# Designing a minibinder against MqsA

The target is the HTH-type transcriptional regulator and antitoxin MqsA.

Target sequence: MKHFCLQCDDGTELVHERRDLSIHADEYVDNVAQVSGWHCPVCGECEFDAGEGARYTQALAALRAKANEQRAAAIRATCKNLGLRQAEAGRLLGGGA

Starting binder: MSKKELIKAIKKLAKENPFNEEVDYYKLMMADAAIKLLDEGKTVEEIAEVLEEKYKEIAKEYKKRKSPESQPDALILREHLKNLLELIEEAQ

Modelled complex:
């Protein structure tokens, strides 16, 4: 059975292989190794084999959690440099203090 | 499984593993479209054609952004499309 790339939508055929897929969150880049599935050689779309989609999604969620924590840490450091406590910063940044 | 049970399973699938506001919305939109088509008596093949077109439209919007974060989001939606259609096919 042939698999066609939905993103390309022009008859481009997918290739079944293991391929490293790049993931991005803010300035952070990581790689999901050897993703098994049907991959588009043109646009990088993937029809994941069983279990591979969950592995990909978990890796992306972890990268985004890292980016979010790094942003939170940067905010805490800025507040410390300005002499603010976390509670005061929370009121100033999000809460009508 | 019954149609009622299938609809419940589709709703559960669309709500699982919240990711971000936009992706979560698209997952719910595809699920809603699938439920409406099931209520109309459509086959899994007819439902797949409609949902694939919806995915293609979303993917085109993501490509316009030219952001490296867009393709990972599109792939999550592609996986959701597959899981949704597999659920419907197994129920029939």
């Amino acid at each position: 059975m042939k698999h066609f790339c939905l993103q390309c939508d022009d008859g481009t055929e997918l290739v079944h292989e293991r391929r490293d897929l790049s993931i991005h969150a803010d300035e952070y880049v990581d790689n999901v190794a050897q993703v098994s599935g049907w991959h588009c050689p043109v646009c990088g779309e993937c029809e994941f084999d069983a279990g591979e989609g969950a592995r990909y999604t978990q890796a992306l969620a972890a990268l985004r959690a890292k980016a979010n924590e790094q942003r939170a840490a940067a905010i805490r450091a800025t507040c410390k440099n300005l002499g603010l406590r976390q509670a005061e910063a929370g009121r100033l940044l999000g809460g009508g203090a | 499984m019954s149609k009622k049970e299938l609809i419940k399973a589709i709703k559960k699938l669309a709500k699982e593993n919240p990711f971000n506001e936009e992706v979560d919305y698209y997952k719910l939109m595809m699920a809603d479209a699938a439920i409406k088509l099931l209520d109309e008596g459509k086959t899994v093949e007819e439902i797949a054609e409609v949902l694939e077109e919806k995915y293609k439209e979303i993917a085109k919007e993501y490509k316009k952004r030219k952001s490296p974060e867009s393709q990972p989001d599109a792939l999550i939606l592609r996986e959701h499309l597959k899981n949704l259609l597999e659920l419907i096919e197994e129920a029939q």

All structures and binding effects here come from computation, not measurement.

## N20D/Y55R

How does N20D/Y55R alter the binder's predicted interaction with the target? It is greatly diminished. Asp20, in a binder loop, gains a salt bridge to target Arg64, and Arg55, on helix 3, gains one to target Glu45. But the old Tyr55 ring lay against the target's Leu6, Gln7 and Glu45, and that packing disappears. New charge pairs apparently cannot make up for it, so we keep the starting design.

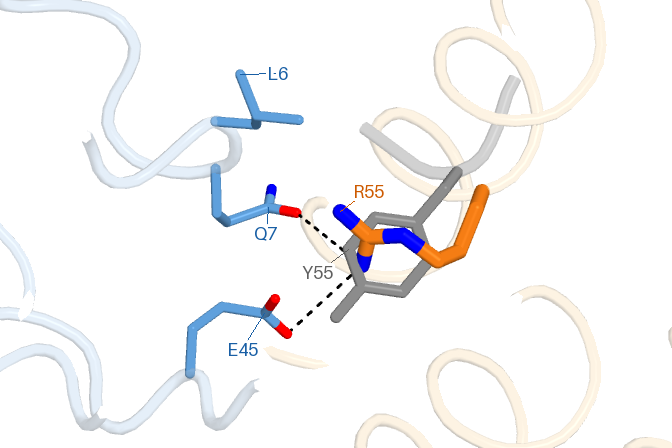
Y55R beside target Leu6, Gln7 and Glu45, with the old side chain gray, the new one orange and target residues blue. The close-ups each come from a single predicted structure, whose polar contacts are dashed; the text follows the consensus of the predictions, so the two can differ.

## D73F/E79I

Say we engineer D73F/E79I into helix 4. Gain, loss or no real change in binding? A predicted gain. Phe73 gives up aspartate's salt bridge and only grazes target Arg64. Ile79 retains glutamate's contacts with target Phe48 and Gly53 and adds Tyr56, while binder Ile76 settles against target Tyr56 and Thr57. A hydrocarbon side chain plausibly suits this aromatic patch better than a charged one, though neither mutation is tested alone. Both go forward in the best design so far.

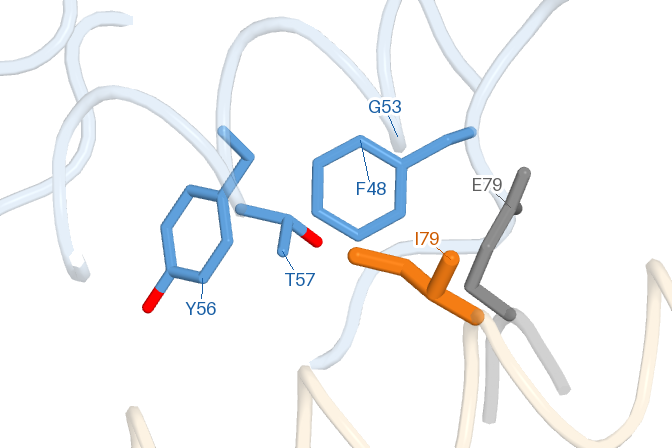
E79I with target Phe48, Gly53, Tyr56 and Thr57.

## K63R/R78E

Does K63R/R78E raise affinity? No, predicted affinity falls sharply, and the model finds no reliable placement for the binder. Lys63 scarcely reached the target, but Arg78, on helix 4, packed against target Leu6, Glu45 and Glu47 and formed a salt bridge with Glu47. A glutamate facing two glutamates probably turns attraction into repulsion. We discard the pair.

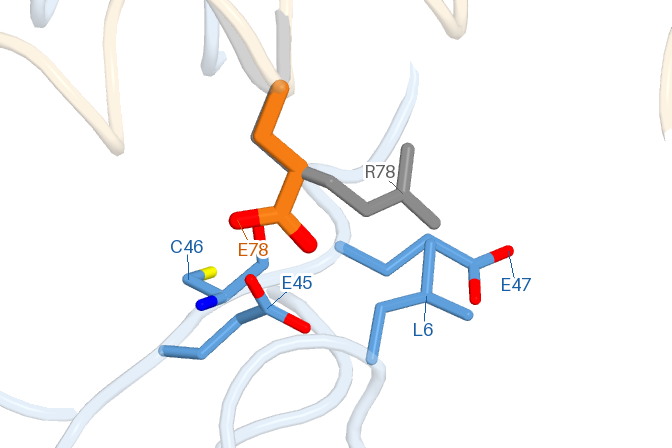
R78E, laid onto the earlier design's pose, with target Leu6, Glu45, Cys46 and Glu47.

## K56Y/L75H

What does K56Y/L75H do to the interaction? It is predicted to be much weaker, with no trustworthy bound structure. Tyrosine cannot reproduce the salt bridge from Lys56, on helix 3, to target Asp9. Leu75, on helix 4, nestled against target Glu45, Phe48 and Tyr56, where a polar histidine ring may fit poorly. Either change could be responsible.

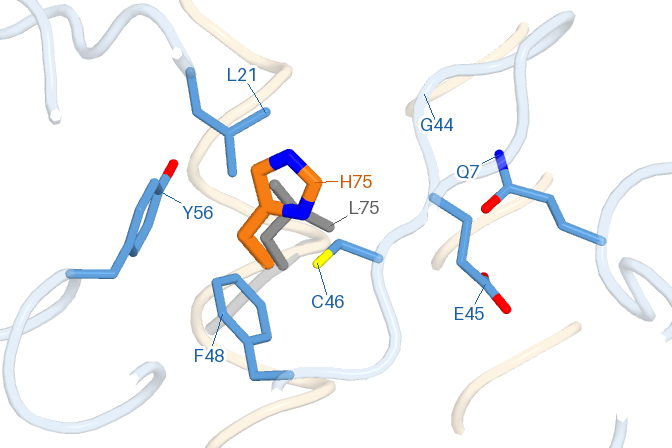
L75H amid target Glu45, Cys46, Phe48 and Tyr56.

## K56Y/L75E/K82Q

Suppose we introduce K56Y/L75E/K82Q. Gain or loss? A large predicted loss, again without a dependable complex. The bridge to target Asp9 is forfeited, and Glu75 would bring negative charge onto an aromatic patch beside target Glu45. The step also replaces Lys82, whose hydrogen bond reached the backbone of target Phe48.

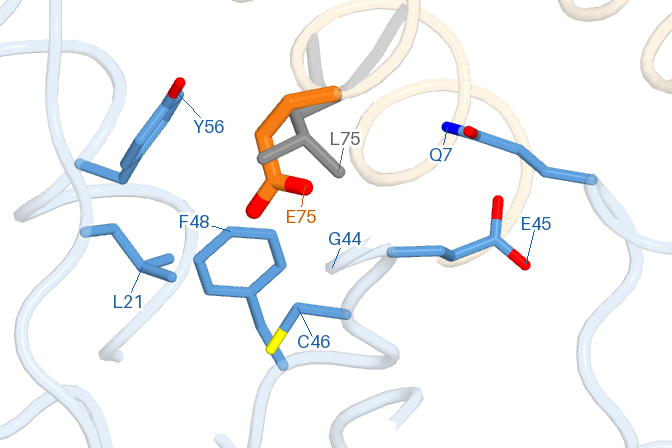
L75E, laid onto the earlier design's pose, near target Glu45, Phe48 and Tyr56.

## Q71H/R78K

Is Q71H/R78K a gain in affinity? No, computed affinity drops steeply, and the binder's position becomes uncertain. Gln71, on helix 4, hydrogen-bonded to target Gln7 and the backbone of Cys43 and Gly44, a geometry histidine may not match. Lys78 preserves the charge but lacks arginine's broad, flat tip.

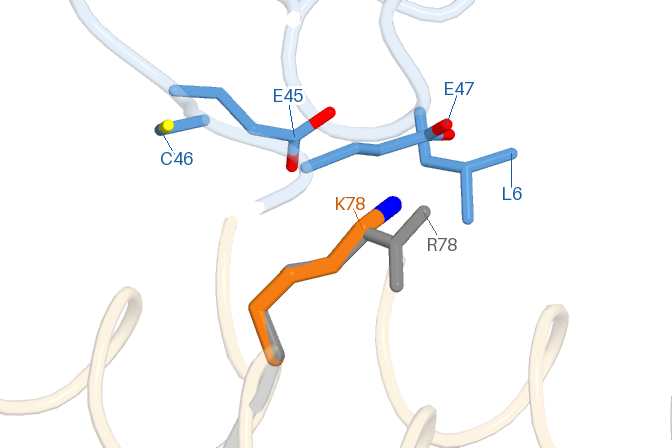
R78K beside target Leu6, Glu45, Cys46 and Glu47.

## E52D/I76F/I79F

How does E52D/I76F/I79F affect the interaction? In the model it is severely weakened, and no convincing arrangement emerges. Asp52 shortens a side chain that rested on target Leu6. The two isoleucines covered target Phe48 and the helix bearing Gly53, Tyr56, Thr57 and Leu60, and two phenyl rings may crowd that surface.

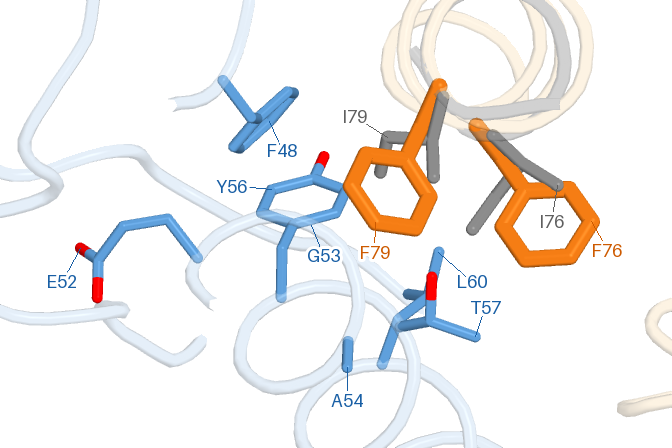
I79F and I76F, laid onto the earlier design's pose, against target Phe48, Gly53, Tyr56, Thr57 and Leu60.

## F19N/K60R/I76L

Now we make F19N/K60R/I76L. Gain, loss or no real change? The prediction is a gain. On helix 3, Arg60 forms a salt bridge with target Asp9, which lysine hardly touched. Leu76 covers target Tyr56, Thr57 and Leu60 just as isoleucine did. In the loop, Asn19 still leans on target Arg64 but loses Phe19's backbone hydrogen bond to it and its contact with Leu60. Binder Glu69 also gains a bridge to Arg64. The added charge pairs may explain the improvement, but the credit cannot be divided. All three mutations join the best design so far.

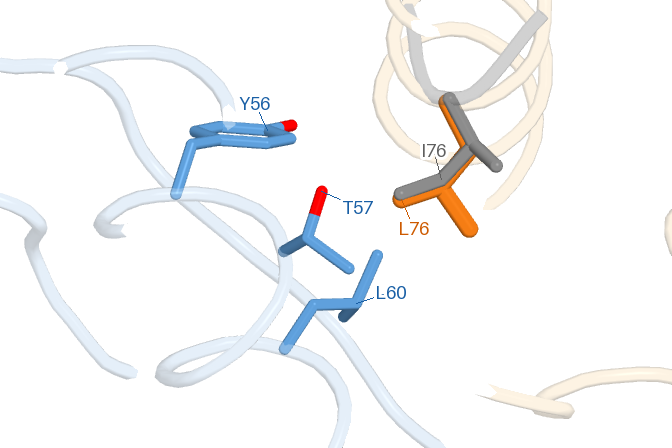
I76L against target Tyr56, Thr57 and Leu60.

## N19L/I79V

Does N19L/I79V improve affinity? No, it lowers predicted affinity. Leu19 regains contact with target Leu60, but Val79, one carbon shorter than isoleucine, no longer reaches target Tyr56. That contact may be worth more than the extra loop packing. We keep Asn19 and Ile79.

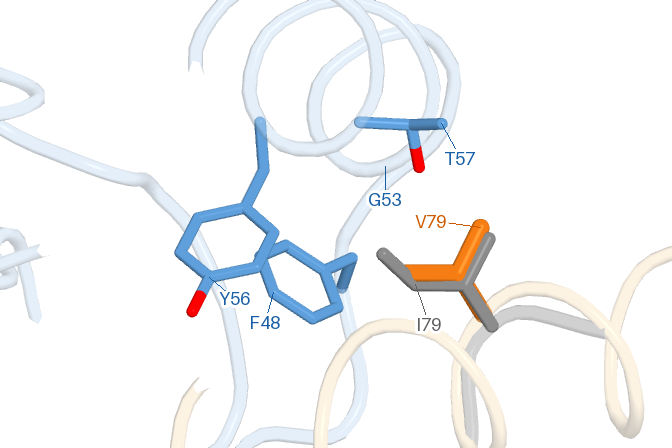
I79V with target Phe48, Gly53, Tyr56 and Thr57.

## Y55H/Q71R

What becomes of the interaction with Y55H/Q71R? It is expected to weaken greatly. His55 still hydrogen-bonds to target Gln7 but loses tyrosine's packing and its bond to Glu45. Arg71 merely rests on target Gly44, without glutamine's hydrogen bonds. Binder Arg60 also parts from target Asp9, suggesting that the grip on this loop has shifted.

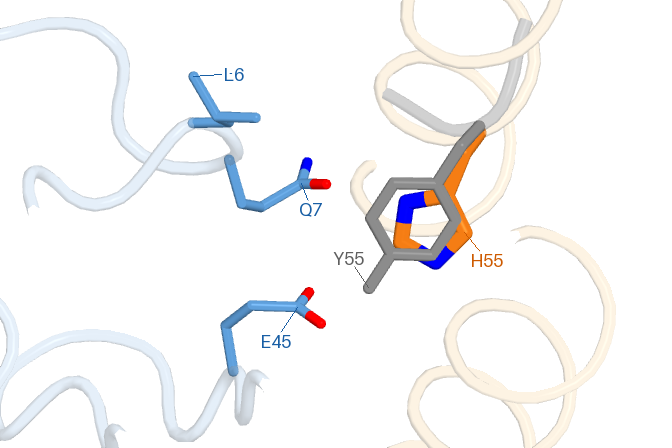
Y55H beside target Leu6, Gln7 and Glu45.

## N17E/K56A/L76V

Say we build in N17E/K56A/L76V. Gain or loss? A large loss is computed. Glu17, in a binder loop, turns a packing contact with target Thr57 into a hydrogen bond. However, Ala56 loses the bridge to target Asp9 and barely meets Leu6, while Val76 only brushes target Tyr56 and Leu60. The shorter side chains probably leave gaps.

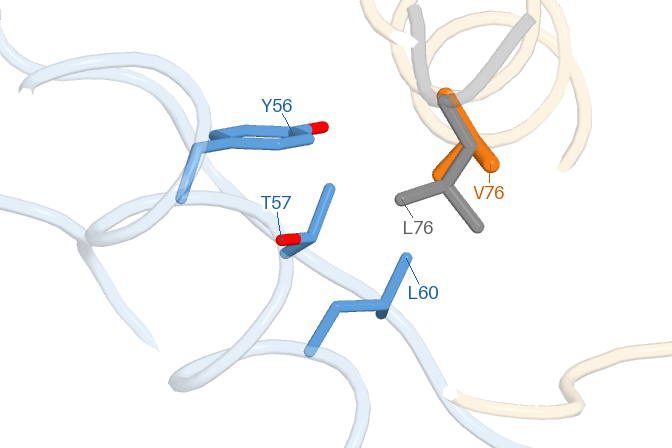
L76V facing target Tyr56, Thr57 and Leu60.

## Y55I/P72E

Is Y55I/P72E an affinity-raising change? No, modelled affinity is far lower. Pro72, on helix 4, touched target Leu60; glutamate does too, adding packing on the strand residues Ile23 and His24 and hydrogen bonds to His24. Yet Ile55 hardly reaches target Gln7, and binder Arg60 loses its bridge to Asp9. As before, removing the tyrosine seems to cost more than new contacts elsewhere repay.

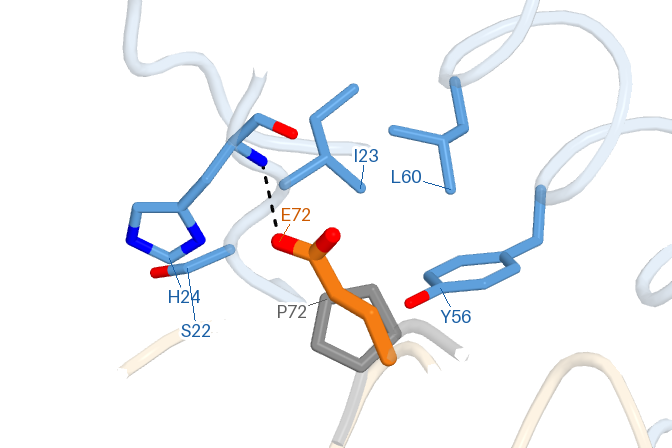
P72E near target Ile23, His24, Tyr56 and Leu60.

## N17L/P68Q/Q71L

How does N17L/P68Q/Q71L change the interaction? It is strongly diminished in the prediction. Gln68, in a loop, packs against target His24 as proline did, while Leu17 only skims target Thr57 and Ala61. Leu71 touches target Gly44, but its side chain cannot hydrogen-bond, a likely cost against exposed backbone. Binder Arg60 again lets go of target Asp9.

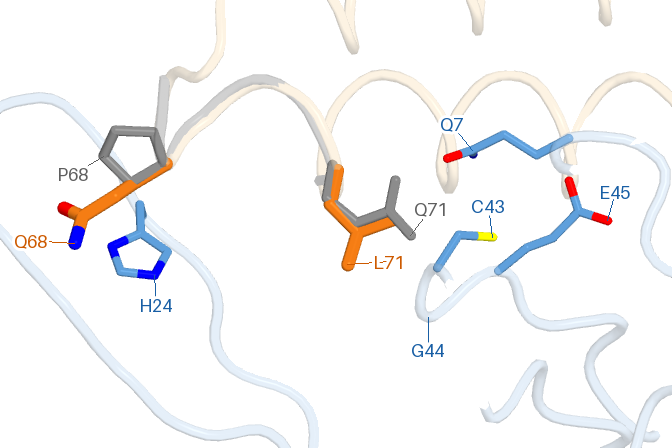
Q71L and P68Q with target Gln7, His24, Cys43, Gly44 and Glu45.

## K56A/L75F

Suppose we make K56A/L75F. Gain, loss or no real change? A heavy predicted loss, with no credible docking. Phenylalanine is hydrophobic but may be too bulky for leucine's place among target Glu45, Cys46, Phe48 and Tyr56. Every replacement of Leu75 has also removed Lys56 and its bridge to target Asp9, so their effects remain entangled.

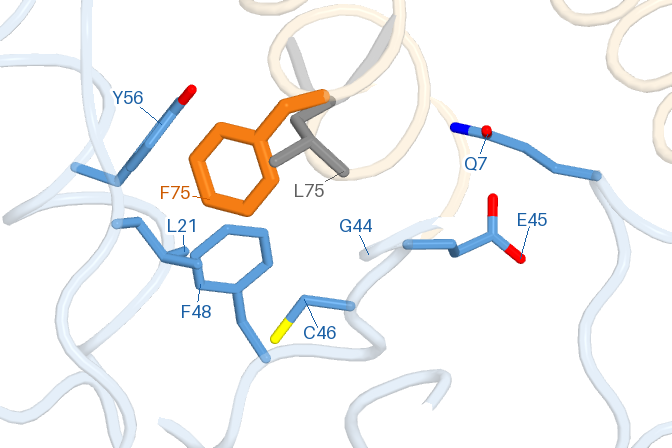
L75F, laid onto the earlier design's pose, among target Glu45, Cys46, Phe48 and Tyr56.

## N17L/P68L

Does N17L/P68L strengthen binding? No, predicted affinity is much reduced. Leu17 contacts target Gln58 instead of Thr57, and Leu68 still meets target His24. Binder Glu69 loses its packing on target His24 and Ala25, and binder Arg60 its bridge to Asp9. Proline's rigidity may help position the start of helix 4, but the contacts do not fully explain so large a drop.

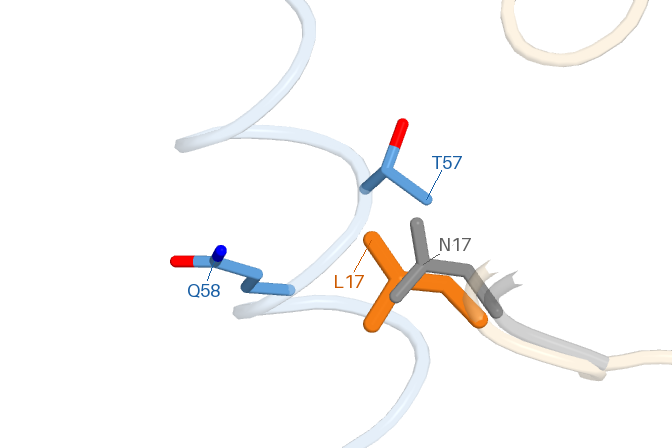
N17L beside target Thr57 and Gln58.

## E69K/L81E/K82D

What is the effect of E69K/L81E/K82D, all on helix 4? The modelled interaction is far weaker, and the binder cannot be placed with confidence. Lys69 might suit the nearby target Asp26, but it would face Arg64, glutamate's former salt-bridge partner. Leu81 barely met target Leu6, while Asp82 cannot donate lysine's hydrogen bond to the backbone of target Phe48.

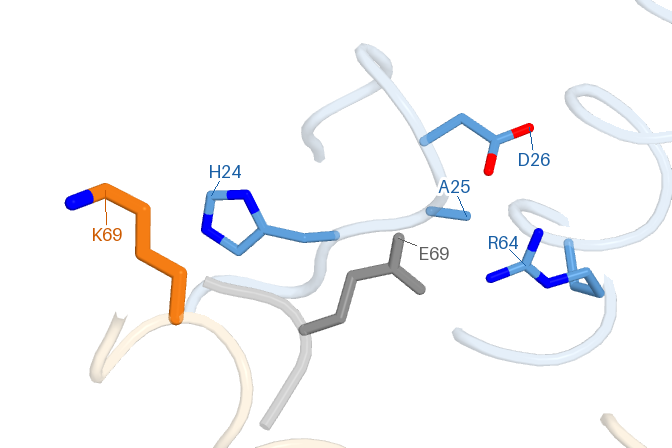
E69K, laid onto the earlier design's pose, near target His24, Ala25, Asp26 and Arg64.

## E69R/R78K/I79V

Say we introduce E69R/R78K/I79V. Gain or loss? A large predicted loss. Arg69 keeps a hydrogen bond to the backbone of target Asp26 but loses the Arg64 bridge and the packing on His24 and Ala25. Lys78 bridges to target Glu45 and Glu47 yet lacks arginine's packing. Val79 again misses target Tyr56, as now does binder Leu76. Charge pairing alone seems unable to replace a close fit.

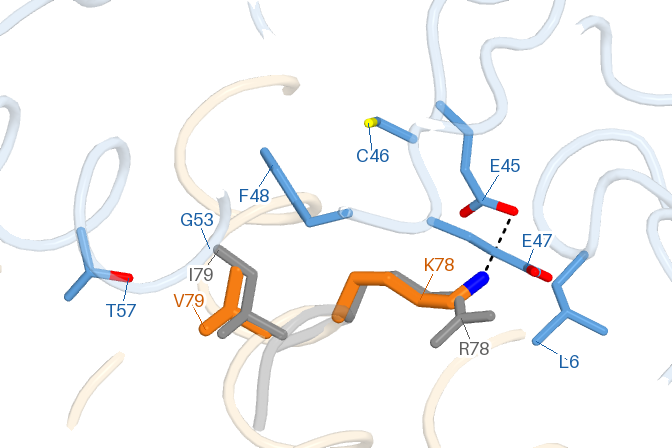
R78K and I79V with target Leu6, Glu45, Glu47, Phe48 and Gly53.

## What MqsA wants from a binder

The best design overall carries F19N/K60R/D73F/I76L/E79I. It is predicted to bind far better than the start, with a confidently modelled interface.

Final binder: MSKKELIKAIKKLAKENPNNEEVDYYKLMMADAAIKLLDEGKTVEEIAEVLEEKYKEIAREYKKRKSPESQPFALLLRIHLKNLLELIEEAQ

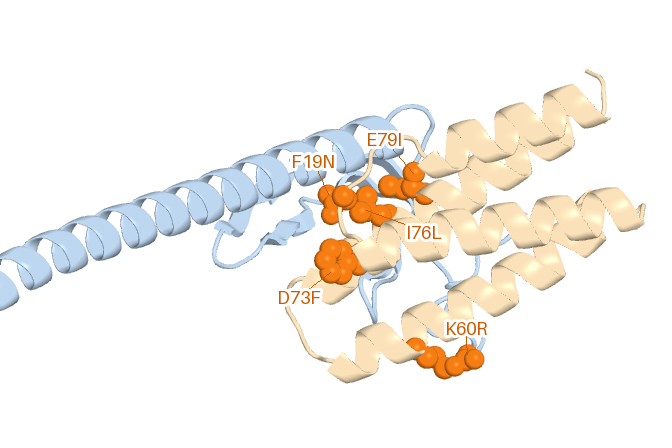
The final complex, with the target pale blue, the binder pale orange and side chains that differ from the start as orange spheres.

Because mutations came in groups, preferences at single positions are inferences. The predictions favor medium-sized aliphatic side chains, the binder's Leu75, Leu76 and Ile79, over the target's Phe48, Tyr56 and Leu60. Designs with valine, phenylalanine or polar residues at these positions fare worse.

Around the target's Leu6, Gln7 and Glu45, they favor binder Tyr55, which both packs and hydrogen-bonds, and Gln71, whose amide also reaches the backbone of Cys43 and Gly44. They favor matched charges as well: binder Lys56 and Arg60 for target Asp9, Arg78 for Glu47, and Glu69 for Arg64. At the edges, they support keeping binder Asn17, Pro68 and Lys82.

The changes to avoid, by these predictions, are reversing those charges, shrinking or overfilling the hydrophobic center, and trading close packing for an extra salt bridge.